Design review of a minibinder against a Halapricum ACT-domain protein

The target is an ACT-domain-containing protein from Halapricum, a predicted allosteric regulator of homoserine dehydrogenase.

Target sequence: MSETRTQAYTVRLELVDEPGELLRALEPIADNGGNLLSIFHERGNVTPRGRIPVEVDLEATPERFETIVEALREAGVNVVQAGQERYSEELTIVLVGHLVDTDLSDTLSRLRTEANSRVADLSLSAPEGTDDESSARLRLKADQGAVEETLAAVRTVADEKELRVIEPLAAGGGV

Starting binder: MRELDLDDLKGGEVVDWYIELDKENDLVIIHFIVKTEDGFKEIPVYFDAKKPLELEIKNNKIKIRR

The predicted pose of the binder on its target:
């Protein structure tokens, strides 16, 4: 019997846009031993059939992951993709500006879809209130070899929302 | 609108969240998806948009200072 240890997996789902559908979809994961790491709602990217794309990252043994995917499908959840997590690159950025007023949830959704990244950690500081300028430090996970493409997409989203991006030092700096 | 007591999140594991704006009432609503013994619940927490907020979400844990 091979050693059973947890691995990171990503499941991409499409949910009906109705109250409580996310919570119902998470039950098969929890019931079958999945440890939820993160969930990303694509609330601004509704499919033509009114479905909401959702990405769930979780830890489970390989055997439990197979059971989870089957349980999701048996519960009627549309599983679009399921497999080991592909996000092997990591970077930290800081966004500065009217983060909440320009719809922070939309900003994060666009980083997922346009930057092809996952937000692993968020630290928001709004010392004068969320209707004023604030900053957010984000730890992003990106596809292998895609850090520069992710940064370019971050810059595009930030520019459209008039946010300043503070990036990690460029490769040419030698630090 | 009165801020919700964050002790309601105590002992639960936050697995997801999203933000909703109510600009008419100067409110920010953060909806937390919390894993409990009975399954998952969605807990809306209301914040005054004009008061300080520090929010950190890391490793399924949330830290809020207001």
């Amino acid at each position: 019997m091979s050693e059973t240890r947890t691995q990171a997996y990503t499941v991409r789902l499409e949910l009906v846009d109705e109250p409580g559908e996310l919570l119902r979809a998470l039950e098969p994961i929890a019931d079958n031993g999945g440890n939820l790491l993160s969930i990303f709602h694509e609330r601004g990217n509704v499919t033509p059939r009114g479905r909401i794309p959702v990405e769930v990252d979780l830890e489970a043994t390989p055997e439990r992951f197979e059971t989870i995917v089957e349980a999701l499908r048996e519960a009627g959840v549309n599983v679009v993709q399921a497999g080991q997590e592909r996000y092997s690159e990591e970077l930290t950025i800081v966004l500065v500006g009217h983060l909440v007023d320009t719809d922070l949830s939309d900003t994060l959704s666009r980083l997922r879809t346009e930057a092809n990244s996952r937000v692993a950690d968020l630290s928001l500081s709004a010392p004068e209130g969320t209707d004023d300028e604030s900053s957010a430090r984000l730890r992003l996970k990106a596809d292998q070899g895609a850090v520069e493409e992710t940064l370019a997409a971050v810059r595009t989203v930030a520019d459209e929302k008039e946010l300043r991006v503070i990036e990690p030092l460029a490769a040419g700096g030698g630090v | 609108m009165r801020e919700l007591d964050l002790d309601d999140l105590k002992g639960g594991e936050v697995v997801d969240w999203y933000i909703e704006l109510d600009k008419e009432n100067d409110l920010v609503i953060i909806h937390f998806i919390v894993k409990t013994e009975d399954g998952f619940k969605e807990i809306p927490v209301y914040f005054d948009a004009k008061k300080p907020l520090e929010l950190e979400i890391k490793n399924n844990k949330i830290k809020i200072r207001r």

All structures and outcomes described here are model predictions, and none comes from an experiment.

The first mutant makes two replacements in the binder's first strand, D16E and Y18W. D16 rests on target I39 and hydrogen-bonds to H41, while Y18 lies against target R43. With this pair, predicted binding gets much better. E16 keeps the old contacts, packs against H41 and also bonds to its backbone, whereas W18 only grazes R43 and S105. Binder V15 gains backbone pairing with target I39. Glutamate's extra reach is a plausible cause, though the replacements are not tested apart. This mutant becomes the baseline, the best design so far, on which further replacements are made.

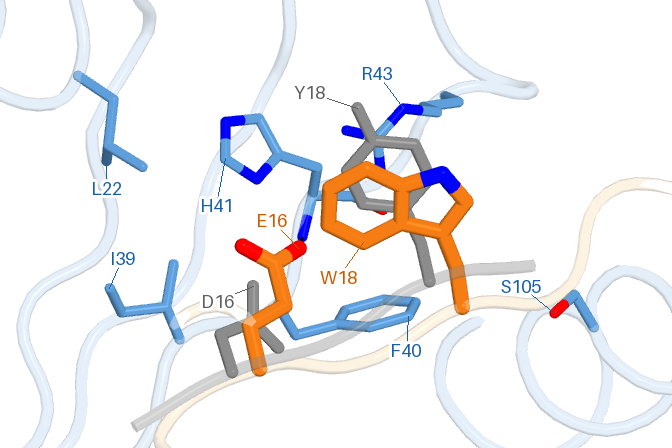
D16E and Y18W near target I39, H41, R43 and S105, with old side chains gray, new ones orange and target residues blue. Here and below, any dashes link polar atoms that lie close in one sampled model; a bond that most other predictions lack is treated as absent in the text.

Mutant 2 combines L21W and K58A. Binder L21 sits against target V100 and D101, and K58 against target D121. The pair appears to impair modeled binding severely. Both new residues keep those partners, but binder K23 loses its bond to the target D101 backbone and binder V28 leaves V100. The bulky tryptophan may crowd this target loop, or the missing lysine may matter beside acidic D121. The baseline stays.

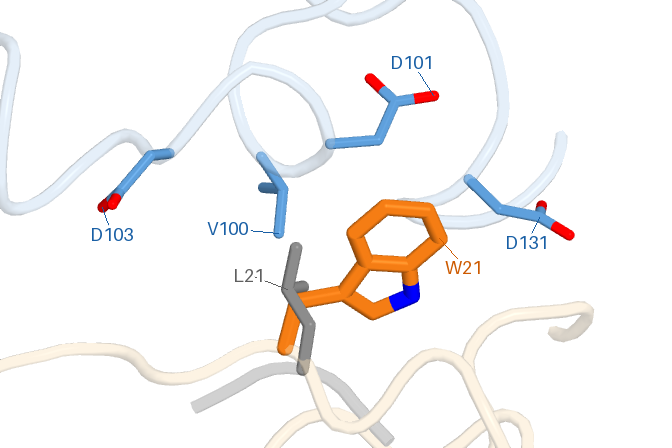
L21W with target V100, D101, D103 and D131.

Mutant 3 carries I19V. Binder I19 touches target L104, and its backbone hydrogen-bonds to S105. Affinity is estimated to be close to the baseline's. Valine preserves both interactions, so isoleucine's extra carbon seems to contribute little. The replacement is not kept.

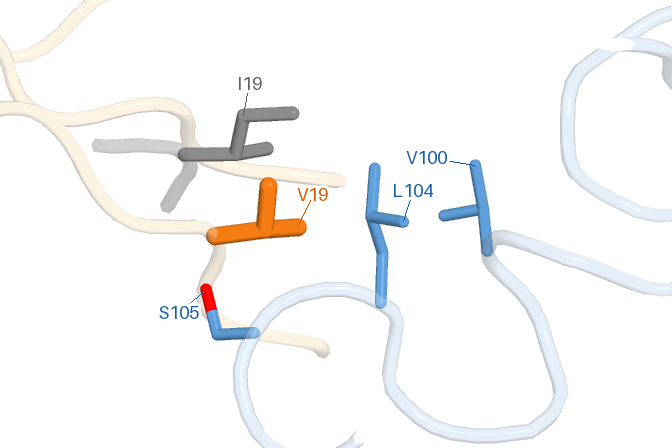
I19V with target V100, L104 and S105.

Mutant 4 pairs P52D with L55T. Binder P52 leans on target P127, and L55, in the fourth strand, both packs against target L124 and pairs with its backbone. Here predicted binding gets much worse. The model cannot place the binder with confidence, so there are no new contacts to read. Putting polar side chains at two nonpolar contacts may be the cause, and both are dropped.

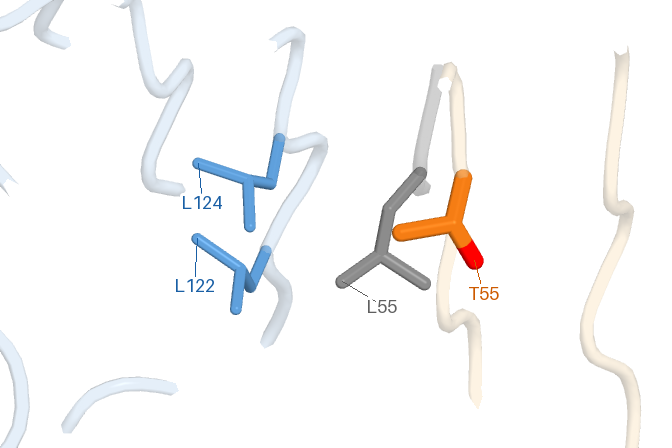
L55T with target L122 and L124.

Mutant 5 brings together K50S, L55I and E56K. Binder K50 forms a salt bridge with target D131, L55 engages target L124, and E56 brushes target L122, S123 and R137. The modeled combination appears to weaken binding greatly. S50 gives up the salt bridge, I55 keeps leucine's contacts, and K56 settles against S123. Binder K23 again loses its bond to D101. A positive charge near R137 may add to the cost, but no single replacement can be blamed. None is retained.

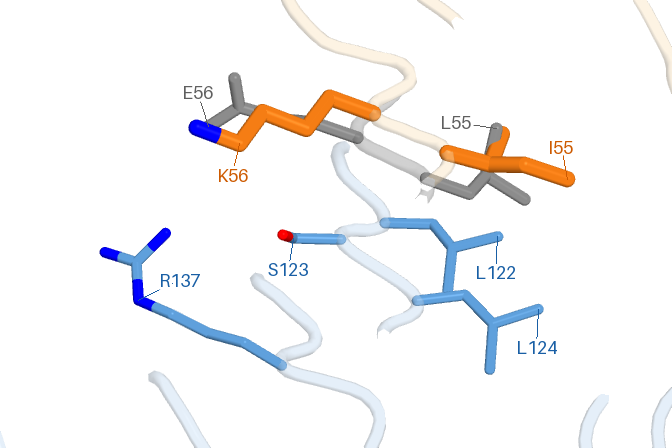
L55I and E56K with target L122, S123, L124 and R137.

Mutant 6 tests K51V and L53F. Binder K51 lies at the fringe of target A126, G129 and T130, while L53 pairs with the A126 backbone and touches T130. Estimated affinity is far below the baseline's. F53 adds packing on L124 and A126, and V51 merely skims G129. However, binder A49 loses backbone pairing with target D131, and binder K23 and V28 lose their hold on target D101 and V100. The ring may gain its contacts by displacing its neighbors. The baseline is unchanged.

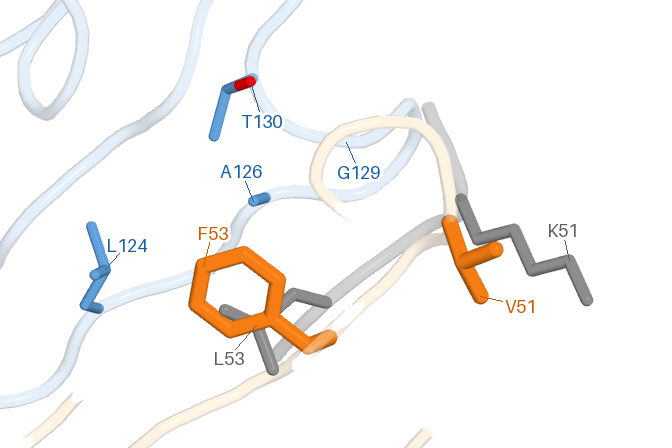
L53F and K51V with target L124, A126, G129 and T130.

Mutant 7 introduces A49Y and I57H. Binder A49 pairs with the backbone of target T130 and D131, and I57 with that of target L122. For this pair, predicted binding gets worse. Both pairings survive, and Y49 reaches target D101 with a hydrogen bond. Yet binder V15 loses its pairing with target I39, and the K23 and V28 contacts go again. The tyrosine may shift the fit, or histidine may be too polar for its strand position. Neither is kept.

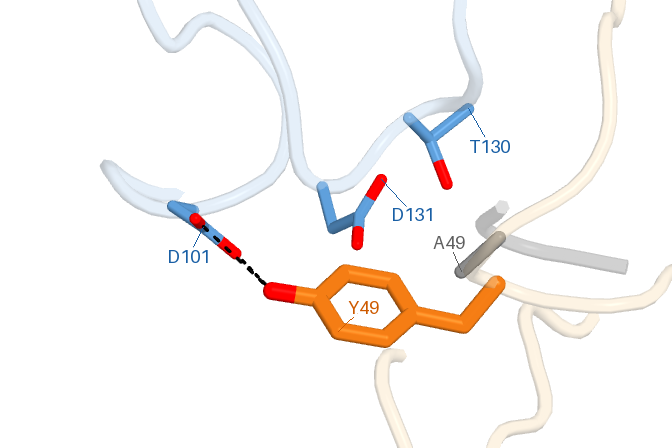
A49Y with target D101, T130 and D131.

Mutant 8 is M1R, at a binder terminus that makes no lasting contact with the target. It appears to leave modeled binding unaffected. Arginine finds no steady partner either, which probably explains the result, and the baseline stands.

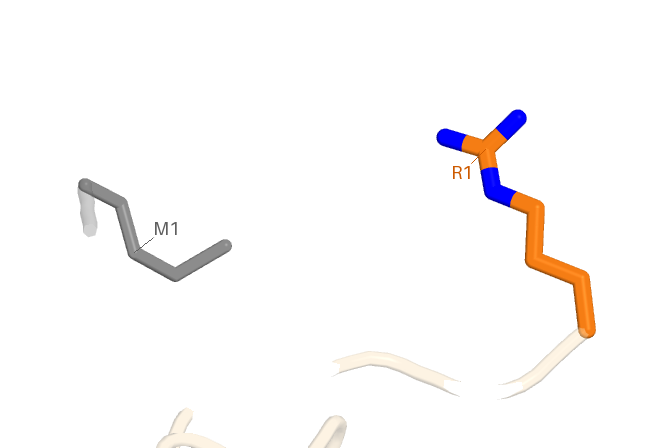
M1R, with the old binder laid onto the new pose and no target residue near enough to draw.

Mutant 9 makes the replacement I19F, where binder I19 contacts target L104 and S105. Its affinity is estimated to be higher than the baseline's. F19 keeps the backbone bond to S105 and spreads across target V100, L104, L122 and L124. The ring seems to fill a hydrophobic patch that isoleucine and valine reach only at its edge. This mutant is the new baseline.

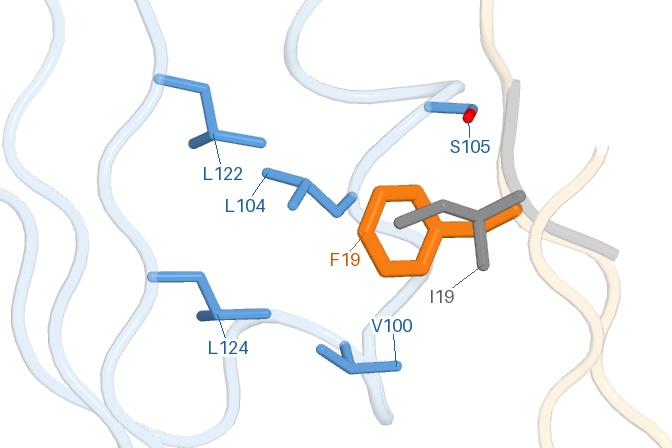
I19F with target V100, L104, S105, L122 and L124.

Mutant 10 carries A49Q, at the binder alanine that pairs with target T130 and D131 and rests on the latter. Predicted binding stays where it was. Glutamine makes the same contacts and adds no side-chain hydrogen bond, so it seems to offer nothing extra here. It is set aside.

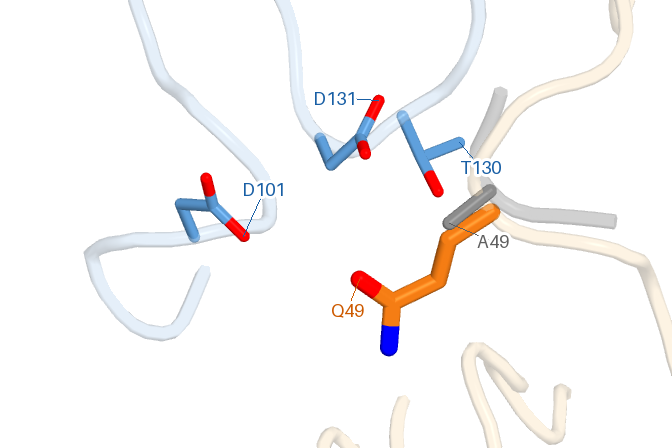
A49Q with target D101, T130 and D131.

Mutant 11 combines L53I and E54K. Binder L53 pairs with target A126 and touches T130, and E54 lies against target S125 and hydrogen-bonds to it. The two appear to impair modeled binding sharply. I53 holds the backbone pairing but leaves T130, and K54 loses the bond to S125. Either isoleucine's different branching or the charge reversal could be responsible. Both are discarded.

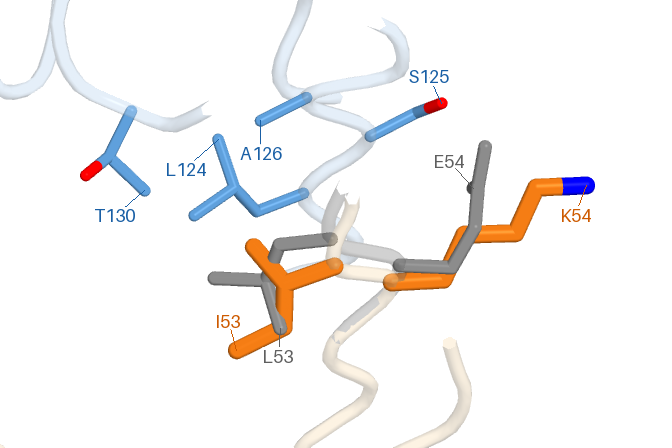
L53I and E54K with target L124, S125, A126 and T130.

Mutant 12 brings E13K, W17Y and A49Q. Binder E13 has no steady partner, W17 packs against target L108 and L122, and A49 pairs with target T130 and D131. Estimated affinity rises above the baseline's. K13 hydrogen-bonds to target N35 and the L36 backbone, Y17 retains only L122, and Q49 now bonds to D101 and T130. These polar contacts may explain the gain. Since A49Q alone is neutral, the other replacements probably contribute. All three enter the baseline.

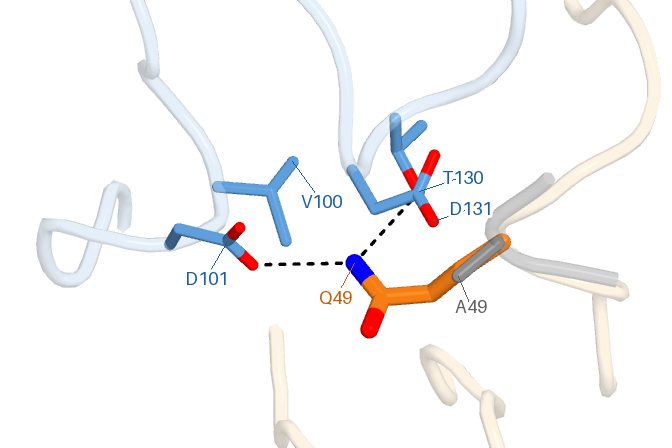
A49Q with target V100, D101, T130 and D131.

Mutant 13 pairs V15H with E16D. Binder V15 packs against target L36 and I39 and pairs with the I39 backbone, while E16 bonds to target H41. With these replacements, predicted binding gets worse. H15 bonds to the L36 backbone but stops packing on I39, and binder K13 loses its bonds to N35 and L36. D16 trades H41 for a salt bridge with target R43. The new polar contacts apparently do not repay those they displace, and the baseline holds.

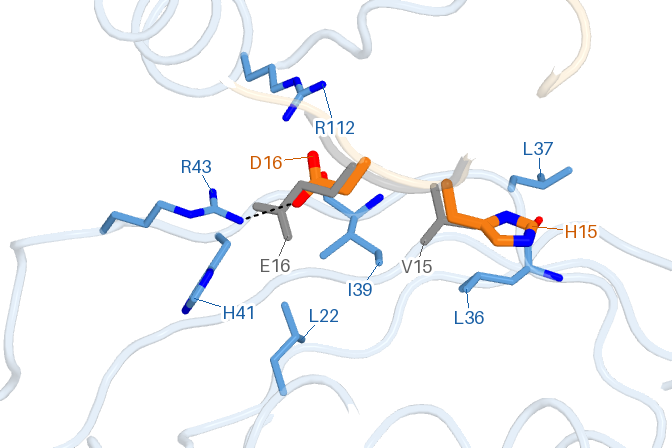
E16D and V15H with target L36, L37, I39, H41 and R43.

Mutant 14 tests F19T, F40M and K50N. Binder F19 covers target L104, L108, L122 and L124. Binder F40 lies on target L36 and the helix bearing L23, L26, E27 and A30, and K50 forms its salt bridge with D131. Modeled binding appears essentially unaffected. T19 loses most of the packing but adds hydrogen bonds to target S105, M40 keeps only L23 and L36, and N50 loses the salt bridge. Threonine's bonds may compensate in part, though the contacts do not fully explain such tolerance. The replacements are not adopted.

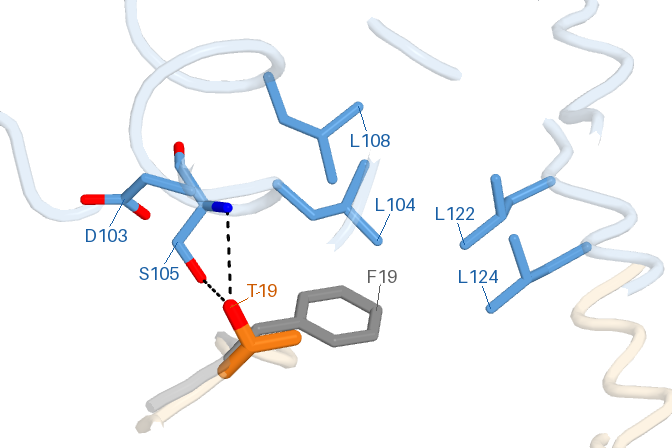
F19T with target L104, S105, L108, L122 and L124.

Mutant 15 restores three starting residues through E16D, F19I and Q49A. Binder E16 bonds to target H41, F19 covers the leucine patch, and Q49 bonds to target D101 and T130. Affinity is estimated to be lower than the baseline's. D16 loses H41, I19 retreats to L104 and S105, and A49 cannot make glutamine's side-chain bonds. The smaller residues seem to fall short of their partners, consistent with the earlier gains. The baseline remains.

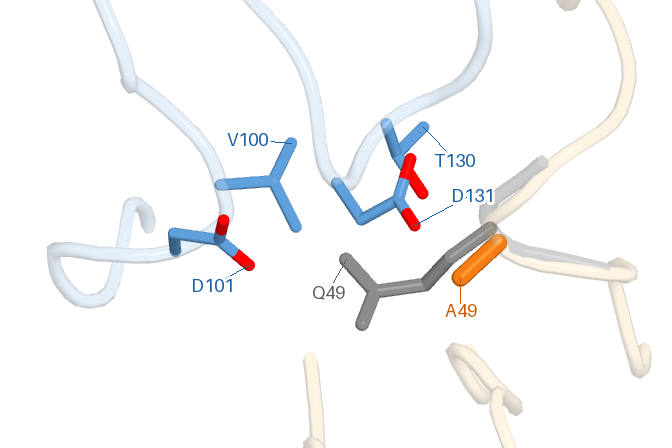
Q49A with target V100, D101, T130 and D131.

Mutant 16 combines K35Y, P52L and I57N. Binder K35 touches target A30, P52 rests on target P127, and I57 pairs with target L122. Predicted binding gets much worse. No reliable placement emerges, so contacts cannot explain the result. As in mutant 4, losing proline may loosen the loop before the fourth strand, but neither mutant isolates that change. All three are dropped.

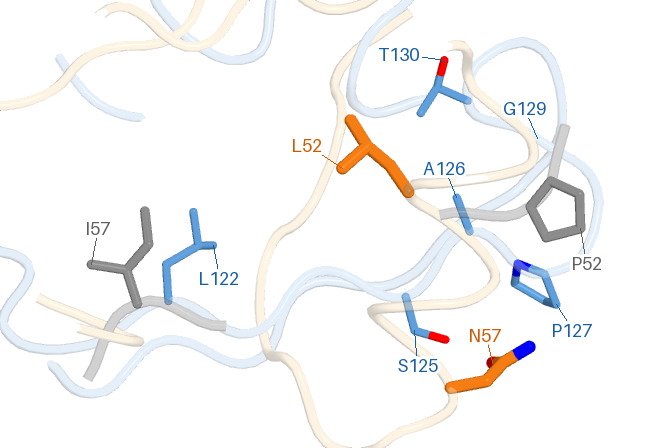
P52L and I57N, laid onto the earlier design's pose, with target L122, S125, A126 and P127.

The best design overall is mutant 12, which carries E13K, D16E, W17Y, Y18W, I19F and A49Q. It is predicted to bind far better than the start, with a confidently modeled interface.

Final binder: MRELDLDDLKGGKVVEYWFELDKENDLVIIHFIVKTEDGFKEIPVYFDQKKPLELEIKNNKIKIRR

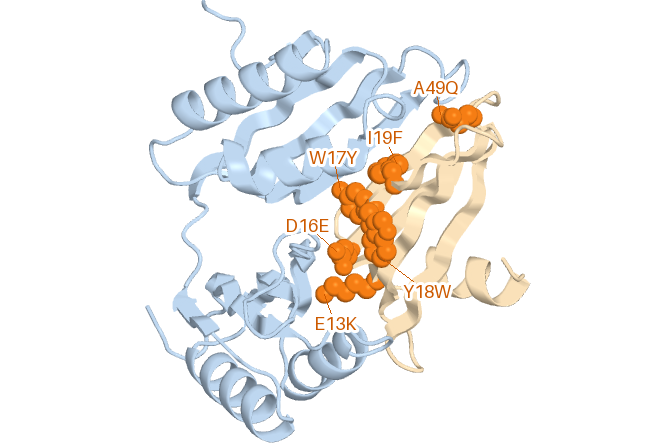
The whole final complex, with the target pale blue, the binder pale orange and side chains that differ from the start as orange spheres.

The predictions favor a binder that pairs backbone to backbone with two target strands, through binder position 15 at target I39 and positions 53, 55 and 57 at target A126, L124 and L122. Binder position 19 favors phenylalanine over isoleucine on the target's leucine patch, the only gain traced to a single replacement, although threonine bonding to S105 is tolerated alongside other changes. Within combinations, the favored polar residues are long ones: lysine at 13 for target N35, glutamate at 16 for H41, and glutamine at 49 for D101 and T130. Binder positions 1, 40 and 50 appear more forgiving.

The predictions argue for leaving binder P52 through I57 alone, with proline against target P127, nonpolar side chains at 53, 55 and 57, and glutamate at 54 for target S125. Every mutant touching that stretch fares worse, though each has several replacements. They also suggest avoiding histidine at binder position 15 and large rings at 21, 49 and 53, where a new side chain comes with lost contacts elsewhere.